The target is translation initiation factor IF-3, which helps bacterial ribosomes begin protein synthesis.

Target sequence: MPTKPTKNNDGNRRRDRGDQTRINERIRAPRVRVVTANGDQLGVMNTRDALEKAKALGLDLVEVAGNADPPVCRVVDYGKYKYQQAKLQKNNKSRTVKLKEIKLRIGTDTNDYNVKMARTESFLDHGHKVRFQLRFRGRENAHQELGYDVFNKVIADMKTMAQVDQAPRLAGNTMHMVLSPLPAQQRVKKFTAHLDKDFDSEDSAFDAEDDE

The site combines a helix, strands and nearby loops. The starting minibinder, 75 residues long, is: GDEELRRFYRNHIRDELRFIFNLIGELNADYDSGFKLGWEIILNFFPNLSPEERELLRREFEREFRRRWERYRRQ

The target's helix presents Tyr81, Gln84, Gln85, Leu88, Asn91 and Asn92, with Arg95 just beyond. Its strands supply Arg33, Val35, Val64, Ala65, Val72 and Arg74, and its loops add Gly39, Gln41, Gly66 and Asn67. Every structure and binding outcome here is computed, and none is measured. Throughout, replaced residues belong to the binder, and the residues they touch belong to the target.

Step 1 puts arginine in place of Glu26, glutamine in place of Leu27 and leucine in place of Glu40. Glu26 hydrogen-bonds to Gln41, Leu27 rests against Arg33, and Glu40 hydrogen-bonds to the backbone of Gly66 and Asn67. The predicted effect on binding, judged against the starting design, is a large reduction. No reliable complex emerges. Leucine cannot make glutamate's hydrogen bonds, though any of the replacements could be responsible.

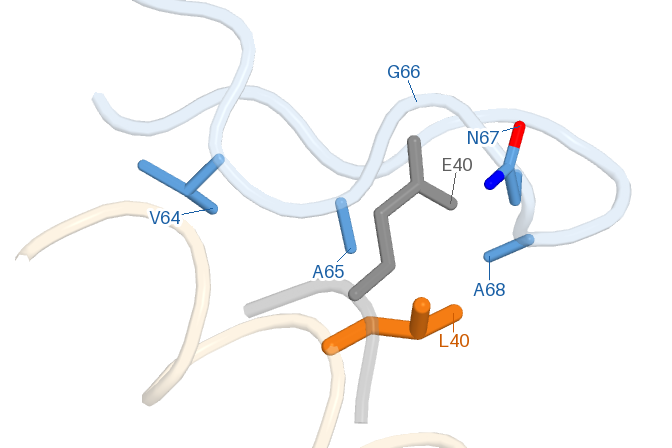
Leucine (orange) in place of Glu40 (gray), with target residues Val64 to Ala68 in blue. These views use one predicted model apiece and draw its polar contacts as dashes; the discussion ignores those that don't recur across predictions.

Step 2 tries tyrosine in place of Phe19, which contacts Val35, Gly39 and Arg74, and glutamate in place of Asn48, which only grazes the target. Versus the working design, still the original, this variant is predicted to bind more weakly. Tyr19 adds a hydrogen bond to Arg74 and Glu48 forms a salt bridge with Lys93, but the binder shifts, perhaps offsetting those gains.

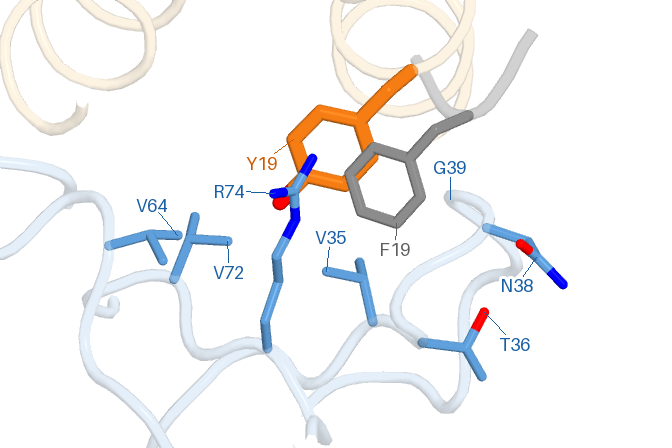
Tyrosine in place of Phe19, near the target's Val35, Gly39 and Arg74.

Step 3 puts leucine in place of Phe8, which lies against Leu88, Asn91, Asn92 and Arg95, and valine in place of Leu23, which contacts Val72. In summary, the pair is a predicted improvement and enters the working design. Leu8 keeps all those partners except Leu88, Val23 just brushes Gly39, and the binder's Glu4 reaches Arg95. Smaller side chains may let the helix settle better, though neither can be credited alone.

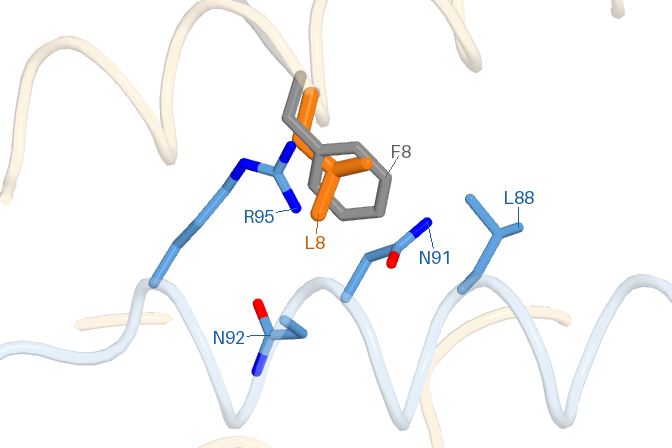
Leucine in place of Phe8, near the target's Leu88, Asn91, Asn92 and Arg95, with the old binder overlaid on the new pose.

Step 4 tries serine in place of Asn22, which touches Gly39 and hydrogen-bonds to the backbone of Asn38. The prediction flags an affinity gain, and serine is kept. Ser22 bonds to the backbone of Gly39 instead, suggesting that a short polar side chain suits the close approach to this loop.

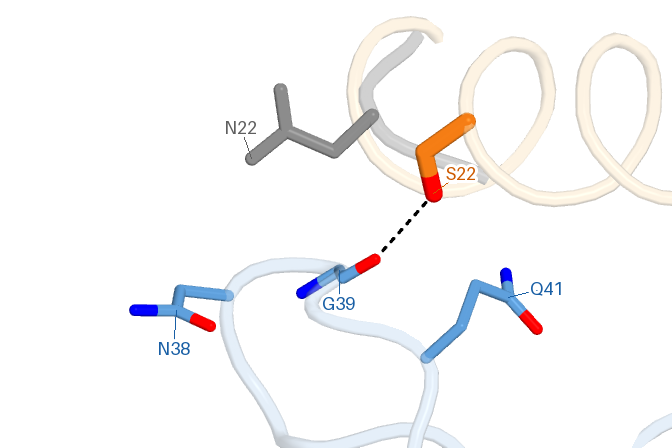
Serine in place of Asn22, beside the target's Asn38, Gly39 and Gln41.

Step 5 puts tyrosine in place of Glu4, methionine in place of Leu8 and arginine in place of Glu40. Glu4 and Leu8 both touch Arg95, while Glu40 holds Gly66 and Asn67. Where these replacements are made, predicted affinity falls sharply, and the binder cannot be placed with confidence. Arginine's side chain cannot accept hydrogen bonds from backbone amides as glutamate's can, which is one possible cause.

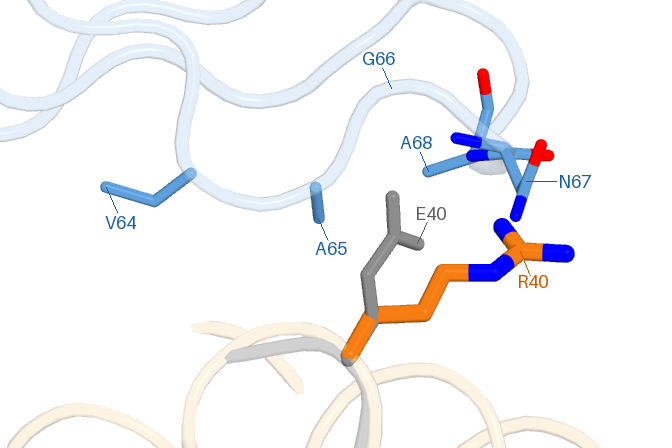
Arginine in place of Glu40, overlaid on the earlier pose beside the target's Val64 to Ala68.

Step 6 tries glutamine in place of Glu16, phenylalanine in place of Leu37 and arginine in place of Leu49. Glu16 forms a salt bridge with Arg74, Leu37 skims Ala65, Ala68 and Val72, and Leu49 grazes Asn92. Owing to these replacements, the modelled complex weakens greatly and has no dependable pose. The lost charge pair or crowding by the new ring could contribute.

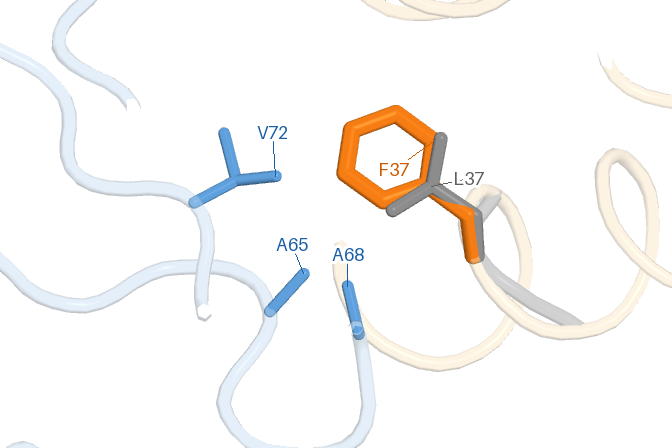
Phenylalanine in place of Leu37, overlaid on the earlier pose near the target's Ala65, Ala68 and Val72.

Step 7 puts phenylalanine in place of His12, which leans on Leu88. The predicted effect on binding, judged against the working design, is a reduction. Phe12 still meets Leu88, and the binder's Glu53 gains a hydrogen bond to Asn92, so the contacts do not explain the loss.

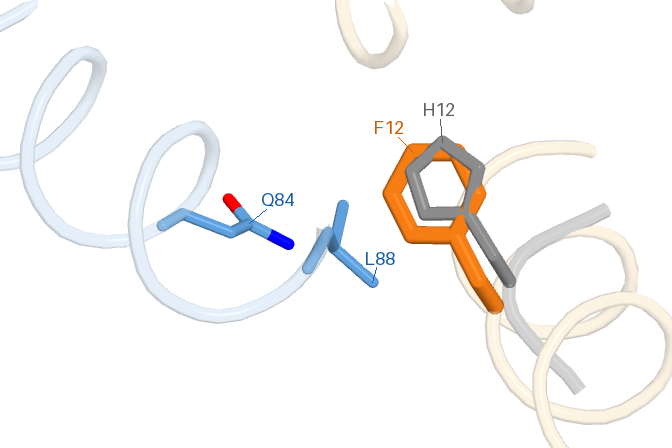
Phenylalanine in place of His12, beside the target's Gln84 and Leu88.

Step 8 tries alanine in place of Ser22, tyrosine in place of Phe46 and proline in place of Leu49. Ser22 bonds to Gly39, Phe46 contacts Leu88, and Leu49 grazes Asn92. Versus the working design, the variant is expected to bind more weakly. Tyr46 keeps Leu88, and the backbone of Ala22 bonds to Gln41. However, the bond to Gly39 disappears and the binder's Leu8 loses Asn92 and Arg95, and either loss may matter.

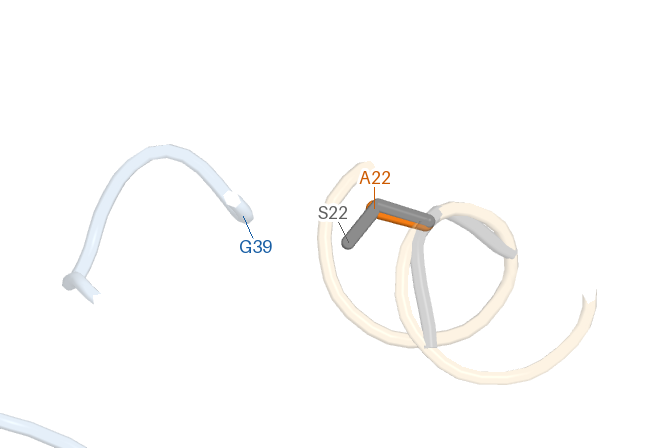
Alanine in place of Ser22, beside the target's Gly39, with the old binder overlaid on the new pose.

Step 9 combines phenylalanine in place of His12, the neighbour of Leu88, with glutamate in place of Ser33, which has no lasting target contact. In summary, this is a predicted setback. Phe12 touches Gln84 and Leu88, while Glu33 stays unengaged. Elsewhere, contacts are traded without a clear explanation, but both Phe12 variants now suggest that the more polar histidine fits better.

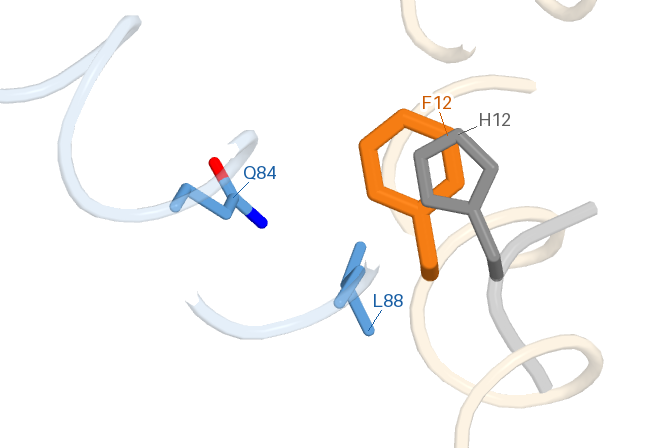
Phenylalanine in place of His12, with the target's Gln84 and Leu88.

Step 10 puts tyrosine in place of Leu8, which contacts Asn91, Asn92 and Arg95. The prediction flags an affinity loss. Tyr8 keeps those partners and hydrogen-bonds to the backbone of Leu88, but the binder's Leu5 loses Asn92. A bulky ring here may disturb neighbouring packing, consistent with step 3.

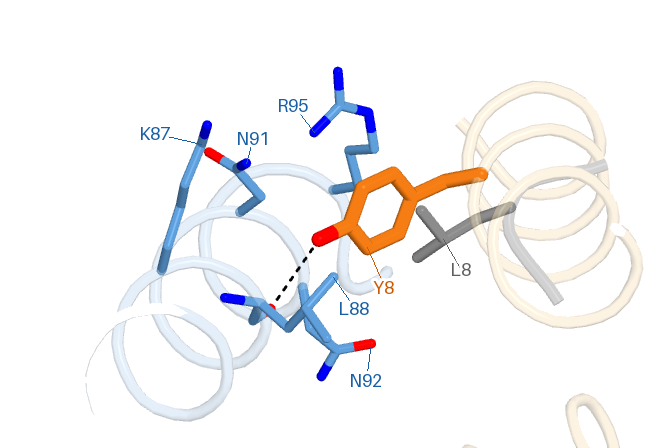
Tyrosine in place of Leu8, near the target's Leu88, Asn91, Asn92 and Arg95.

Step 11 tries histidine in place of Leu5, which touches Asn92 and Arg95, and isoleucine in place of Phe45, which nestles among Tyr81, Gln84, Gln85 and Leu88. Where these replacements are made, computed affinity drops steeply. His5 gains hydrogen bonds, but Ile45 hardly reaches the target's helix, and the binder's Ile41 and Asn44 lose Val64. Isoleucine probably cannot cover the surface that the flat ring does.

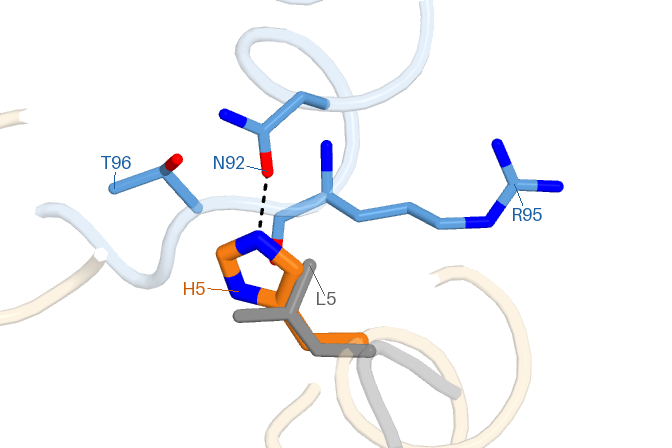
Histidine in place of Leu5, near the target's Asn92, Arg95 and Thr96.

Step 12 puts threonine in place of Ser22, which bonds to Gly39, and arginine in place of Phe46, which rests on Leu88. Owing to this pair, the predicted complex weakens severely, leaving no trustworthy arrangement. A charge beside hydrophobic Leu88 may be costly, or threonine's extra methyl group may crowd the target's loop.

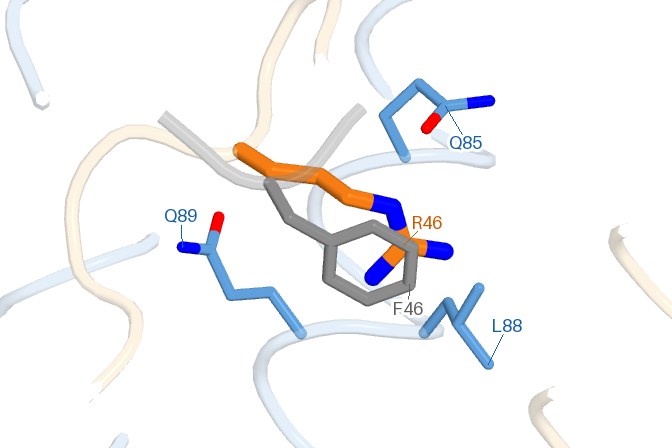
Arginine in place of Phe46, near the target's Gln85, Leu88 and Gln89.

Step 13 tries threonine in place of Leu5, tryptophan in place of Phe19 and methionine in place of Leu27. Leu5 contacts Asn92 and Arg95, Phe19 covers Val35, Gly39, Val64 and Arg74, and Leu27 meets Arg33. The predicted effect on binding, judged against the working design, is an improvement, and all three are kept. Trp19 lies on Val35, Gly39 and Arg74, while Thr5 and Met27 make only glancing contact. The binder's Ser22 moves its hydrogen bond from Gly39 to Gln41, and its Val23 gains Arg33 and Gln41. The broader ring or this resettling may help, but the contributions cannot be separated.

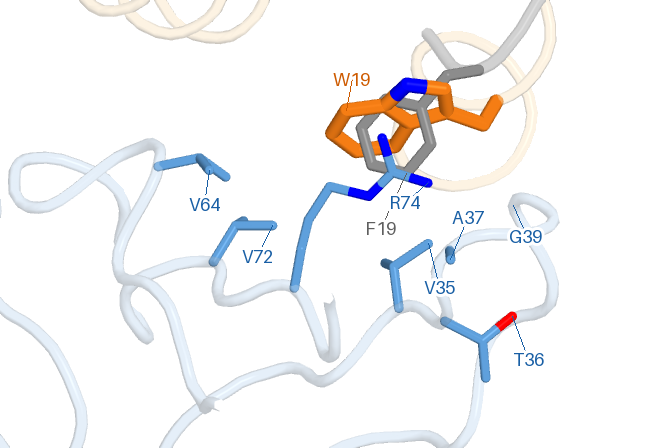
Tryptophan in place of Phe19, near the target's Val35, Gly39, Val64 and Arg74.

Step 14 puts aspartate in place of both Glu40, which grips Gly66 and Asn67, and Asn48, which has no steady partner. Versus the updated working design, the variant is predicted to bind more weakly. Both aspartates merely brush the target, the binder shifts, and its Asn44 loses the hydrogen bond to Val64. Asp40 keeps the charge but is probably too short to reach the loop's backbone.

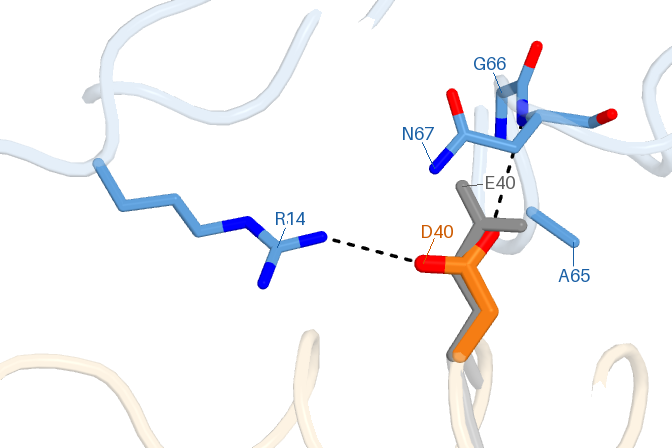
Aspartate in place of Glu40, near the target's Ala65, Gly66 and Asn67, with the old binder overlaid on the new pose.

Step 15 tries phenylalanine in place of Tyr9, valine in place of Met27 and tyrosine in place of Phe45. Tyr9 hydrogen-bonds to Asn92, Met27 skims Arg33, and Phe45 sits against the target's helix. In summary, this is a large predicted setback. Phe9 touches Asn92 without the hydrogen bond, Val27 still skims Arg33, and Tyr45 loses Gln85. Removing one hydroxyl and adding another at a snug contact may both be costly.

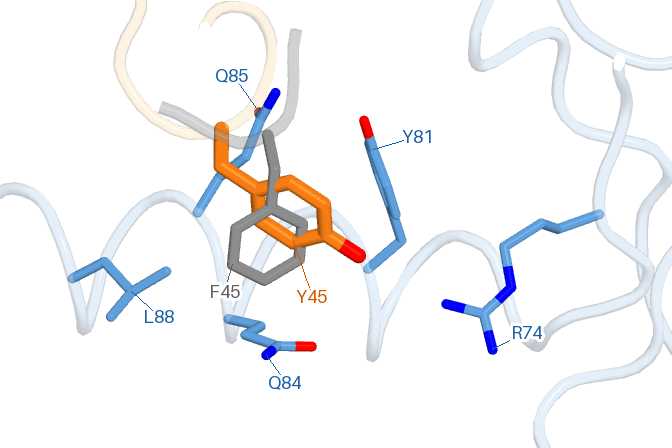
Tyrosine in place of Phe45, among the target's Tyr81, Gln84, Gln85 and Leu88.

The best design is that of step 13, carrying Thr5, Leu8, Trp19, Ser22, Val23 and Met27. Its interface is confidently modelled, and it is predicted to bind far better than the start.

Final sequence: GDEETRRLYRNHIRDELRWIFSVIGEMNADYDSGFKLGWEIILNFFPNLSPEERELLRREFEREFRRRWERYRRQ

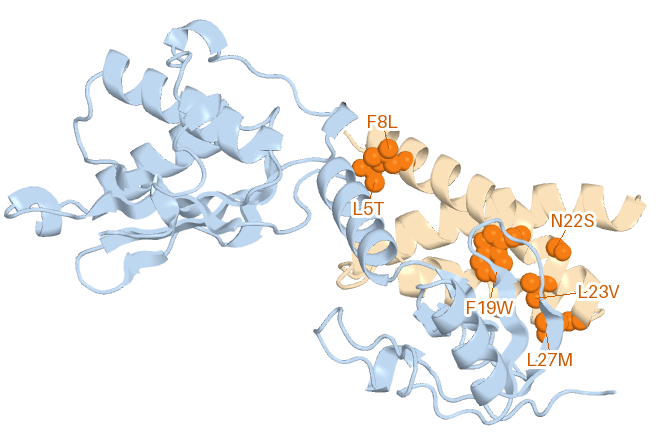
The final complex, with the target pale blue, the binder pale orange and side chains that differ from the start as orange spheres.

Against the target's helix, the predictions favor a binder with phenylalanine at 45 and 46, histidine at 12, a hydrogen-bonding tyrosine at 9 and leucine at 8. Across the strands and loops, they favor a large aromatic residue at binder position 19, Glu16 paired with the target's Arg74, a small serine at 22, and Glu40 and Asn44 reaching the target's backbone.

They disfavor tyrosine at 8, phenylalanine at 12, and variants that shorten Glu40, remove the negative charge at 16 or 40, or replace Phe45 or Phe46. Only the preferences at 8, 12 and 22 rest on single replacements, so the others are more tentative. Extra hydrogen bonds are no guarantee of better predicted binding, especially when existing packing is disturbed.